Engineer: The target is a Corynebacterium tRNA-specific adenosine deaminase, and its site consists mostly of loops, plus a short stretch of helix.

Target sequence: MTDNLTDNAGLTETDLGFLRRAIELSEESKQRGRHPFAALVVDADGVVLSAKGNNSMPPEGDPTQHAELTAAAEAATKRMLEELAGATLYTSAEPCVMCTGAVYWTGIGRIVYALSEKKLATLTGDDPENPTFDLPCREVAARGQRVIEIHGPALEDEAAAPHLGFWRPTEG

Starting minibinder, 63 residues: MKFSEEEREEILELLEAATKDAPDAGDPALAMRAAKVYRKLYYRGGLSPDDVEFVARVRRARQ

Backbone model:
């Protein structure tokens, strides 16, 4: 069976499987009272090194604990930078500048994201809990001294589902 | 509604515990609401009358 790469810009069925797991974890994050974001880091052999939901809000988290950042940080405790060059970060939403930087510094070689920041913004509206940079992760990565392979958006309808009805416009 | 610093801390602790416990008790909607009210109070917003009633219900349920 050949991979259906033309539908998702160079993604294999294995990639789509892990991306769906990130999406499922984003729903779990929502059900625990957190923002509906999640990420996994998977090494070149298919071993899941880390799986994290969003932890950016009190009481337990801090604003830097985006799913991607904490997943990358944990993976870096389990593998050396050189080994992480073959790893992929799968994330339910396009990583922000902070999280793209975490991928860069940890040595992770590949990002696969589901929901684009542009589409996410249409779902969050003006909710003050999600102020974005409006800075594509590809632009961030392009300024680095090594290549990060970036794929996405993909599975956007599935990735959007946990966000439907979660965000509110500013209360009057 | 505003609270003294001591009242605020007591309510934040209550809502933190409710947020952690409710999903395991099969009530993720309670966790979502407790977390939202927690953040309103944490960032120094006032609570609505509905929020205050919710806090009271959580307090009673956890006694």
């Amino acid at each position: 069976m050949t991979d259906n790469l033309t539908d998702n810009a160079g993604l294999t069925e294995t990639d789509l499987g892990f991306l769906r797991r990130a999406i499922e974890l984003s729903e779990e994050s929502k059900q625990r009272g957190r923002h509906p974001f999640a990420a996994l880091v998977v090494d070149a052999d298919g071993v899941v090194l880390s799986a994290k939901g969003n932890n950016s809000m009190p009481p337990e988290g801090d604003p830097t604990q985006h799913a991607e950042l904490t997943a990358a940080a944990e993976a870096a405790t389990k593998r050396m930078l050189e080994e992480l060059a073959g790893a992929t970060l799968y994330t339910s939403a396009e990583p922000c500048v902070m999280c793209t930087g975490a991928v860069y510094w940890t040595g992770i070689g590949r990002i696969v994201y589901a929901l684009s920041e542009k589409k996410l913004a249409t779902l969050t509206g003006d909710d003050p809990e999600n102020p974005t940079f409006d800075l594509p992760c590809r632009e961030v990565a392009a300024r680095g001294q090594r290549v990060i392979e970036i794929h996405g958006p993909a599975l956007e309808d599935e990735a959007a589902a946990p966000h439907l009805g979660f965000w509110r416009p500013t209360e009057g | 509604m505003k609270f003294s610093e001591e009242e605020r801390e007591e309510i934040l602790e209550l809502l933190e515990a409710a947020t952690k416990d409710a999903p395991d008790a099969g009530d993720p909607a309670l966790a979502m609401r407790a977390a939202k009210v927690y953040r309103k109070l944490y960032y120094r917003g006032g609570l609505s009358p509905d929020d205050v009633e919710f806090v009271a219900r959580v307090r009673r349920a956890r006694q």

Analyst: Every structure and outcome here is computed, without experimental confirmation. Initially, the binder's first helix meets target Arg32, Pro59 and Glu60, while its second lies across target Gly33, Met57, Pro58 and Glu129. Each variant changes the best binder so far, called the template.

Engineer: How does Thr19Asp/Pro28Ala/Lys40Tyr/Tyr43Trp compare with the template?

Analyst: It is predicted to bind worse. In the template, Pro28 rests against target Gln31 and Tyr43 against target Met57. The variant cannot be placed reliably, so the cause is unclear.

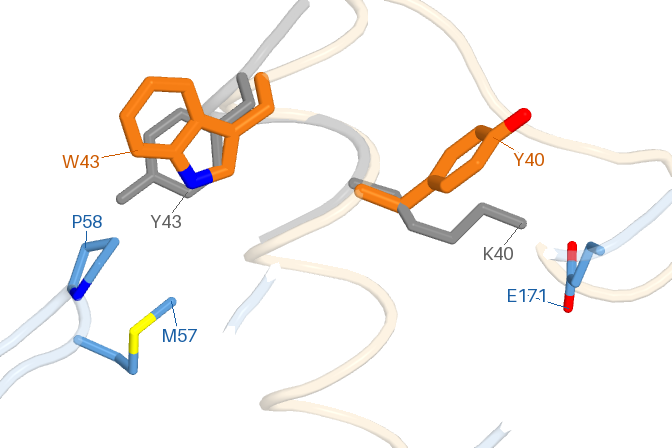
Tyr43Trp/Lys40Tyr overlaid on the template's pose near target Met57, Pro58 and Glu171, with old side chains gray, new ones orange and target residues blue. These views use one predicted model apiece and draw its polar contacts as dashes; some don't hold up in repeat predictions, and the text doesn't count them.

Engineer: Does Glu13Arg retain, exceed or fall short of the template's binding?

Analyst: It retains the predicted binding, and the template stays. Neither side chain steadily contacts the target from this first-helix position, which may explain why reversing the charge is tolerated.

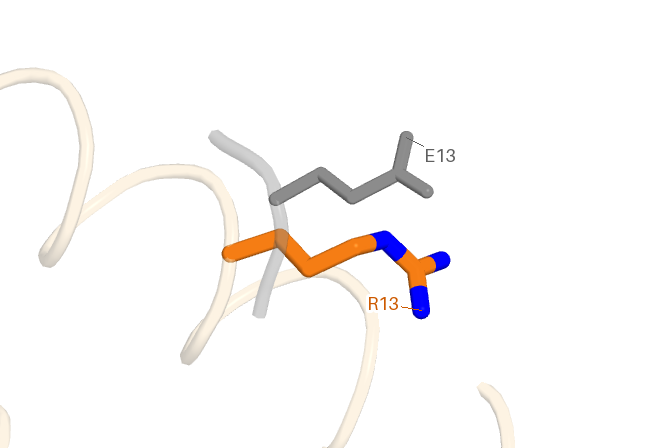
Glu13Arg, with no target residue close enough to draw.

Engineer: Does Tyr43Trp alone improve or worsen binding?

Analyst: Neither; it looks neutral in the prediction and is not kept. The larger ring lies against target Pro58 instead of Met57, apparently trading one nonpolar contact for another.

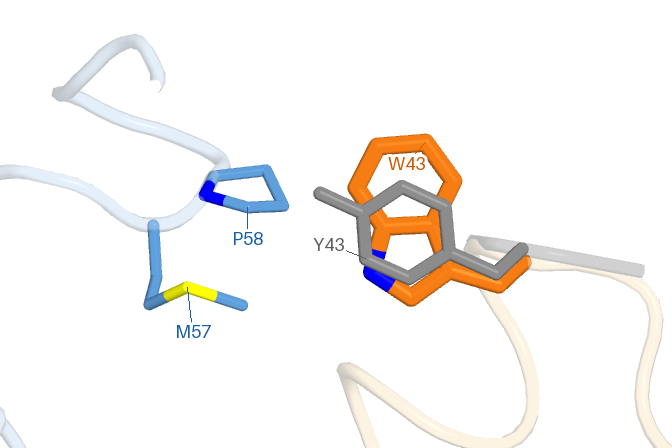
Tyr43Trp beside target Met57 and Pro58.

Engineer: Can Lys36Arg/Tyr38His be regarded as beneficial?

Analyst: Yes, it is predicted to be, and it becomes the template. Tyr38 lies against target Pro58 and Pro59, whereas the smaller histidine meets target Met57 and hydrogen-bonds to the Pro58 backbone. Arg36 loses lysine's salt bridge to target Asp127 and stays near the like-charged target Arg168. The hydrogen bond may help, but the pose shifts and neither change is isolated.

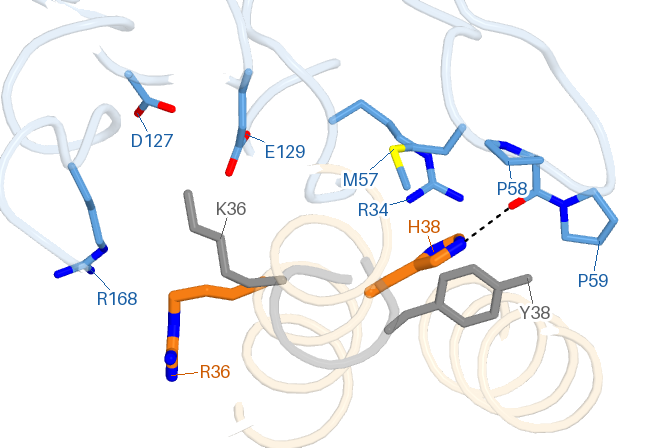
Tyr38His/Lys36Arg with target Met57, Pro58, Asp127 and Arg168.

Engineer: Following Glu13Asp/Tyr42His, how does the binder compare?

Analyst: Predicted binding is far worse, with no dependable placement. The template's Glu13 only grazes target Pro59, but Tyr42 nestles against target Met57, Pro58 and Pro63. A smaller, more polar ring may suit that nonpolar patch poorly.

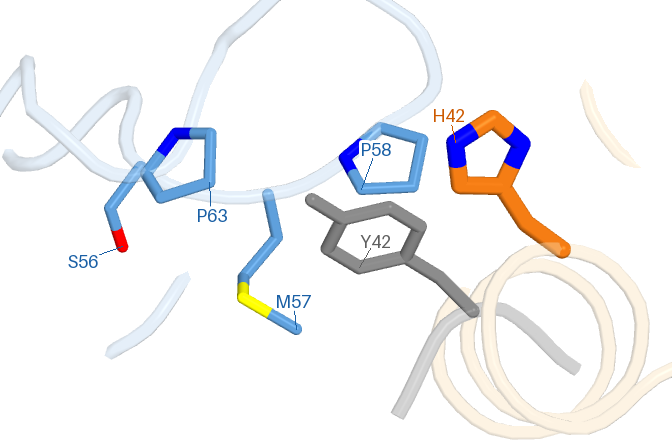
Tyr42His near target Met57, Pro58 and Pro63.

Engineer: Does Lys20Gln/His38Tyr match, exceed or fall short of the template?

Analyst: It falls short in the prediction, and its position is uncertain. It removes both the charge that pairs with target Glu60 and the histidine bonded to the target's Pro58 backbone. Either could matter.

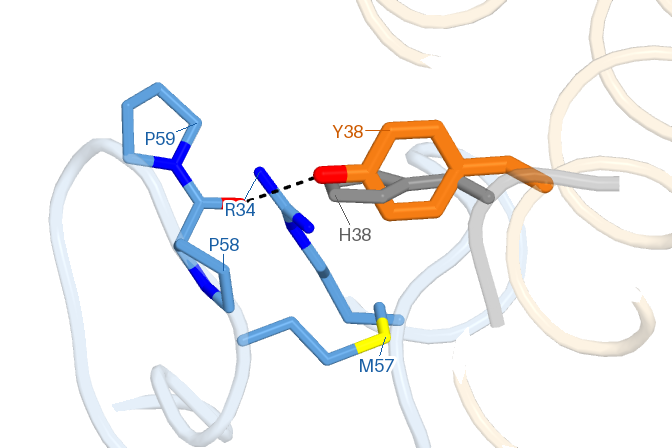
His38Tyr beside target Arg34, Met57, Pro58 and Pro59.

Engineer: Does Lys20Arg/Arg39Lys/Lys40Gly/Tyr43His improve or worsen binding?

Analyst: It worsens predicted binding and leaves the pose unresolved. The template's Arg39 bonds to both target Glu129 and the Gly33 backbone, while Tyr43 hydrogen-bonds to target Ser56. Lysine and histidine may lack the reach for those bonds, though the other changes could contribute.

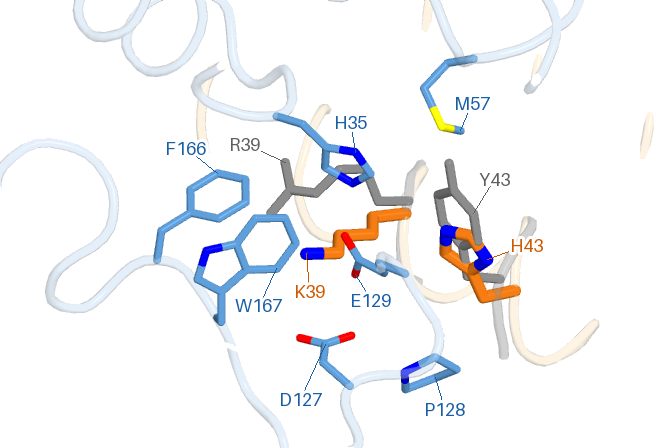
Arg39Lys/Tyr43His overlaid on the template's pose near target His35, Met57, Glu129 and Phe166.

Engineer: Is Lys20Glu/Pro23Ala beneficial for engaging the target?

Analyst: Yes, by the prediction, and both changes carry forward. Position 20 swaps a salt bridge with target Glu60 for bridges with target Arg32 and Arg34. Ala23 meets target Arg32, where the template's proline has no steady contact, and binder Asp24 also pairs with that arginine. Acidic side chains seem to suit this basic patch.

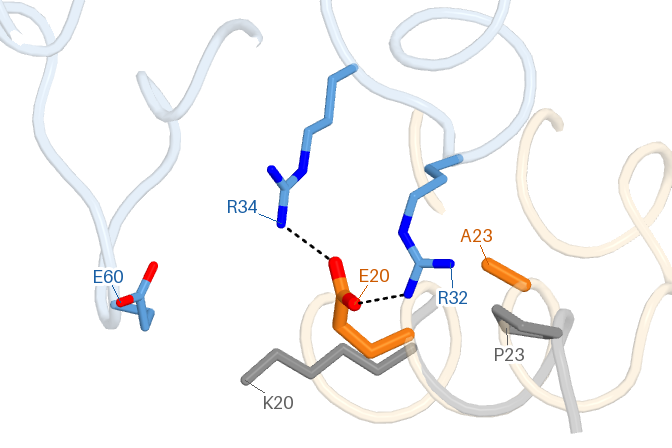
Lys20Glu/Pro23Ala with target Arg32, Arg34 and Glu60.

Engineer: How does Thr19Glu/Tyr42Phe compare with that template?

Analyst: It is expected to bind far worse. A longer, charged residue replaces a threonine that skims target Arg32 and Gly33, and the ring against target Met57, Pro58 and Pro63 loses its hydroxyl. Without a trustworthy pose, the contacts cannot explain the drop.

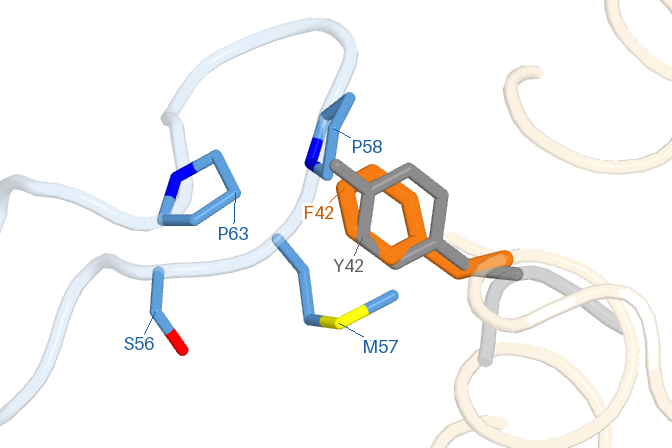
Tyr42Phe overlaid on the template's pose near target Ser56, Met57, Pro58 and Pro63.

Engineer: Does Glu16Asp/Ala35Pro retain, exceed or fall short of the template's binding?

Analyst: It falls far short in the prediction, with no reliable placement. Aspartate may be too short for Glu16's hydrogen bond to the target's Glu60 backbone. Proline may distort the binder's second helix just where it meets target Gly33.

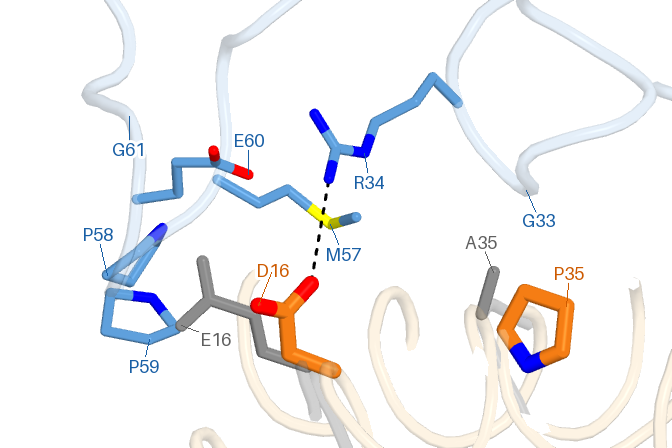
Glu16Asp/Ala35Pro near target Gly33, Pro59 and Glu60.

Engineer: Does Met1Gln/Glu13Arg/Glu16Gly/Arg57Glu help or hurt binding?

Analyst: It improves predicted binding and becomes the template. None of the new residues steadily touches the target, and contacts with target Pro59 and Glu60 disappear. Removing binder Glu16 may relieve repulsion from target Glu60, but the contacts otherwise explain little.

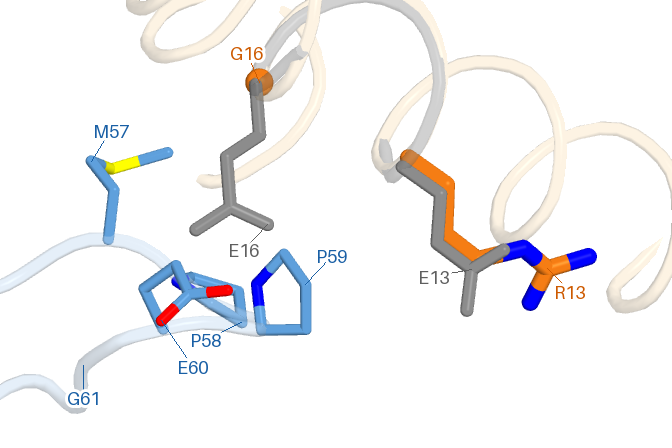
Glu16Gly/Glu13Arg near target Pro58, Pro59 and Glu60.

Engineer: Can Ala23Val/Lys40Trp be considered beneficial?

Analyst: No, it is predicted to be strongly detrimental. Tryptophan leans on target Arg168 but forfeits Lys40's salt bridge to target Glu171. Valine still meets target Arg32, yet binder Asp24 loses its bridge there. These losses may outweigh a new bridge from binder Arg44 to target Glu129.

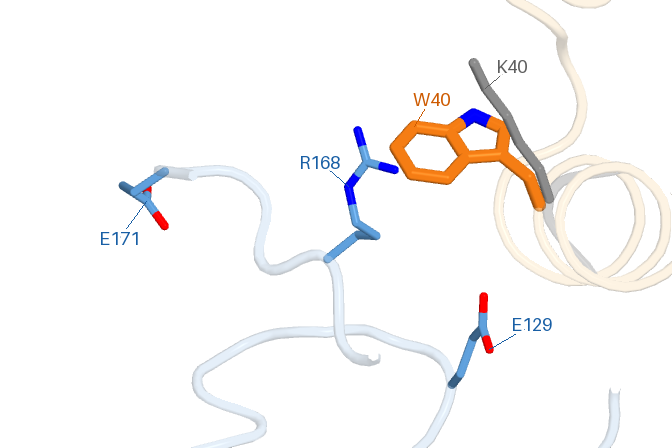
Lys40Trp with target Glu129, Arg168 and Glu171.

Engineer: Following Arg39Tyr, how does the binder compare?

Analyst: Its computed binding is far worse. Tyrosine keeps contact with target His35, Met57 and Glu129 and hydrogen-bonds to the His35 backbone. However, it loses the salt bridge to target Glu129 and the bond to the Gly33 backbone. A neutral ring apparently cannot replace arginine's charged, hydrogen-donating tip.

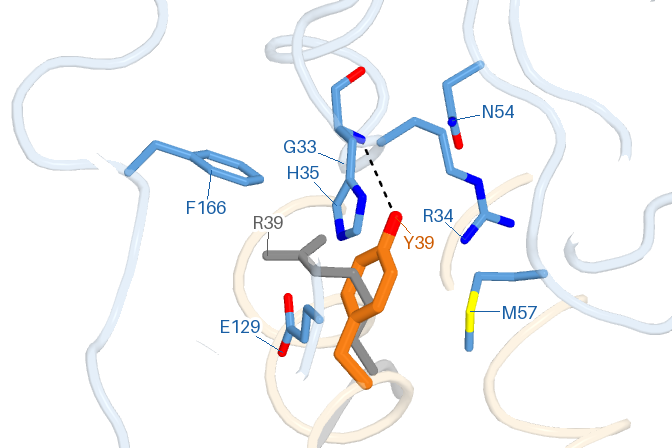
Arg39Tyr among target Gly33, His35, Met57, Glu129 and Phe166.

Engineer: Does Thr19Asp/Ala23Val/Pro28Val/Arg36Glu match, exceed or fall short of the template?

Analyst: It is predicted to fall short. Asp19 bridges to target Arg32 and Arg34, but binder Glu20 and Asp24 lose their bridges, so the extra acid seems only to displace existing partners. Val28 also has less contact with target Gln31 than proline does.

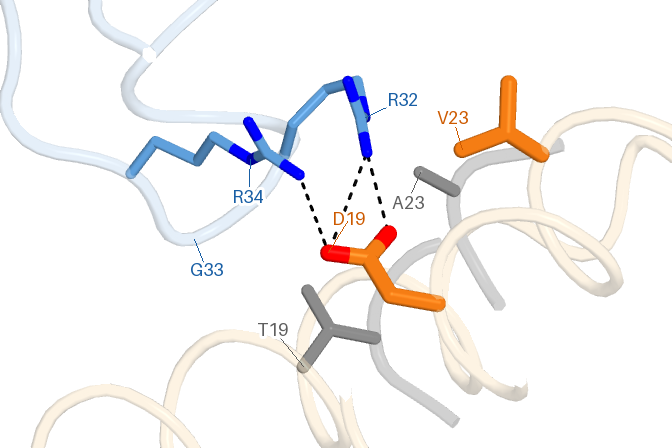
Thr19Asp/Ala23Val beside target Arg32, Gly33 and Arg34.

Engineer: Does Glu20Ile/Arg36Gln improve or worsen binding?

Analyst: It worsens modelled binding. Isoleucine rests against target Glu60 and cannot form salt bridges with target Arg32 and Arg34. Gln36 removes a like charge near target Arg168, seemingly too little to compensate.

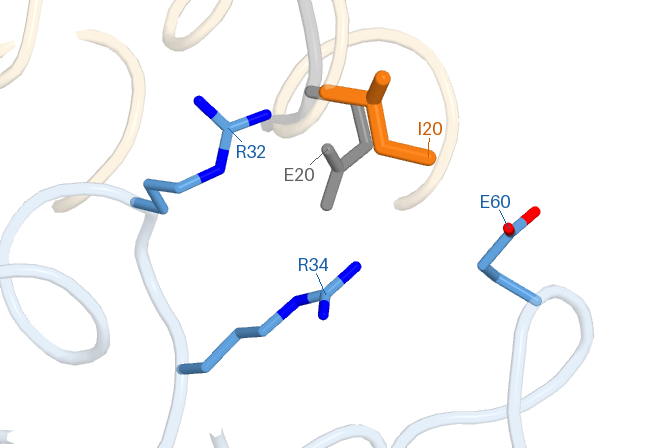
Glu20Ile with target Arg32, Arg34 and Glu60.

Engineer: Is Ala35Gly beneficial for engagement?

Analyst: Yes, the prediction favors it, and it joins the template. Glycine only brushes target Gly33, but binder Thr19 now settles against that residue and binder Ala31 against target Arg32. Losing the methyl group plausibly lets the helices approach more closely.

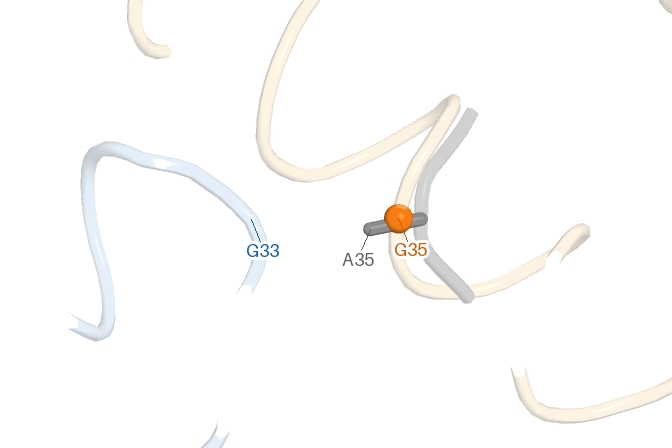
Ala35Gly opposite target Gly33.

Engineer: How does Gly35Ala/His38Phe compare?

Analyst: It is predicted to bind far worse. The methyl group returns, and the new contacts of binder Thr19 and Ala31 vanish. Phenylalanine touches target Met57 and Pro58, but its ring cannot make histidine's hydrogen bond to the backbone. Both changes probably contribute.

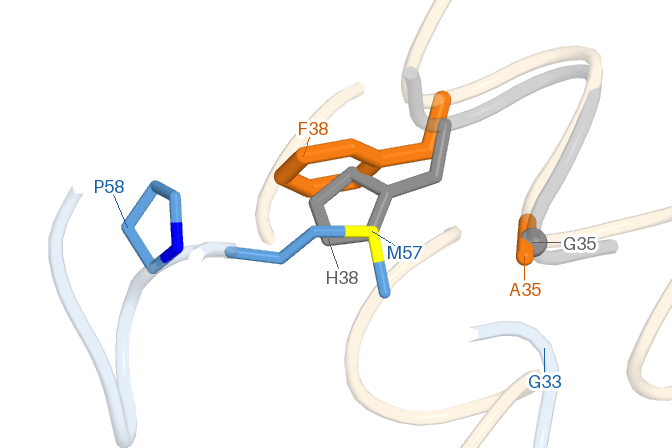
His38Phe/Gly35Ala near target Gly33, Met57 and Pro58.

Engineer: Does Glu20Asn/Met32Ile/His38Asp/Arg39Met retain, exceed or fall short of the template's binding?

Analyst: It falls short, as modelled. Asn20 hydrogen-bonds to target Glu60 instead of bridging to target Arg32 and Arg34, and Ile32 misses target Lys30. Asp38 pairs with target Arg34 but lacks the Pro58 backbone bond, while Met39 loses the bonds to target Gly33 and Glu129. The gains seem insufficient to cover the losses.

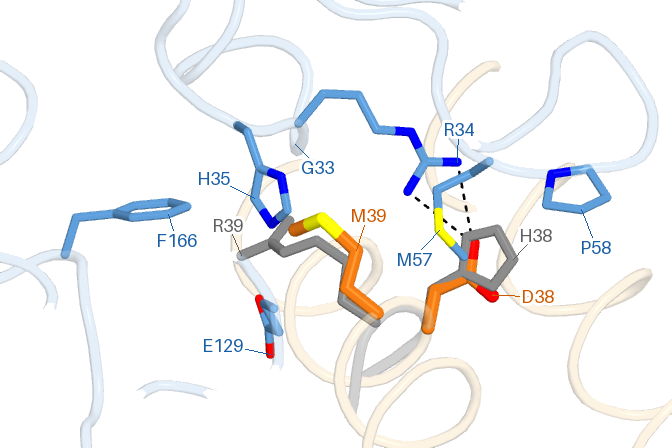
Arg39Met/His38Asp among target Gly33, Arg34, Met57, Pro58 and Glu129.

Engineer: Which design is best overall?

Analyst: The template carrying Met1Gln/Glu13Arg/Glu16Gly/Lys20Glu/Pro23Ala/Ala35Gly/Lys36Arg/Tyr38His/Arg57Glu. It is predicted to bind far better than the start, with a confidently modelled interface.

Its sequence: QKFSEEEREEILRLLGAATEDAADAGDPALAMRAGRVHRKLYYRGGLSPDDVEFVAEVRRARQ

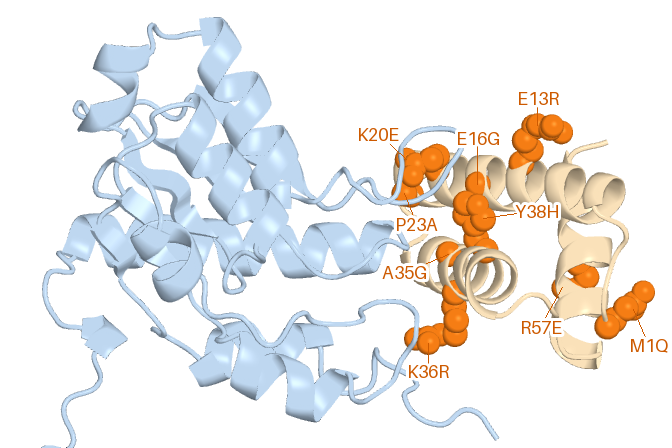
The final complex, with the target pale blue, the binder pale orange and side chains that differ from the start as orange spheres.

Engineer: What does this target want from a binder?

Analyst: On the first helix, the predictions favor the acids Glu20 and Asp24 facing the target's Arg32 and Arg34 patch, with a small Ala23 alongside. On the second, they favor Gly35 for a close approach to target Gly33, a hydrogen-bonding His38 at the target's Pro58 backbone, Arg39 linking target Gly33 and Glu129, and Tyr42 against target Met57, Pro58 and Pro63. Of these, only positions 35 and 39 are isolated by single changes.

The predictions disfavor tyrosine at binder position 39. Less certainly, since the changes come in groups, they argue against proline at 35, valine at 23, an extra acid at 19, and replacing Glu20, His38, Lys40 or Tyr42.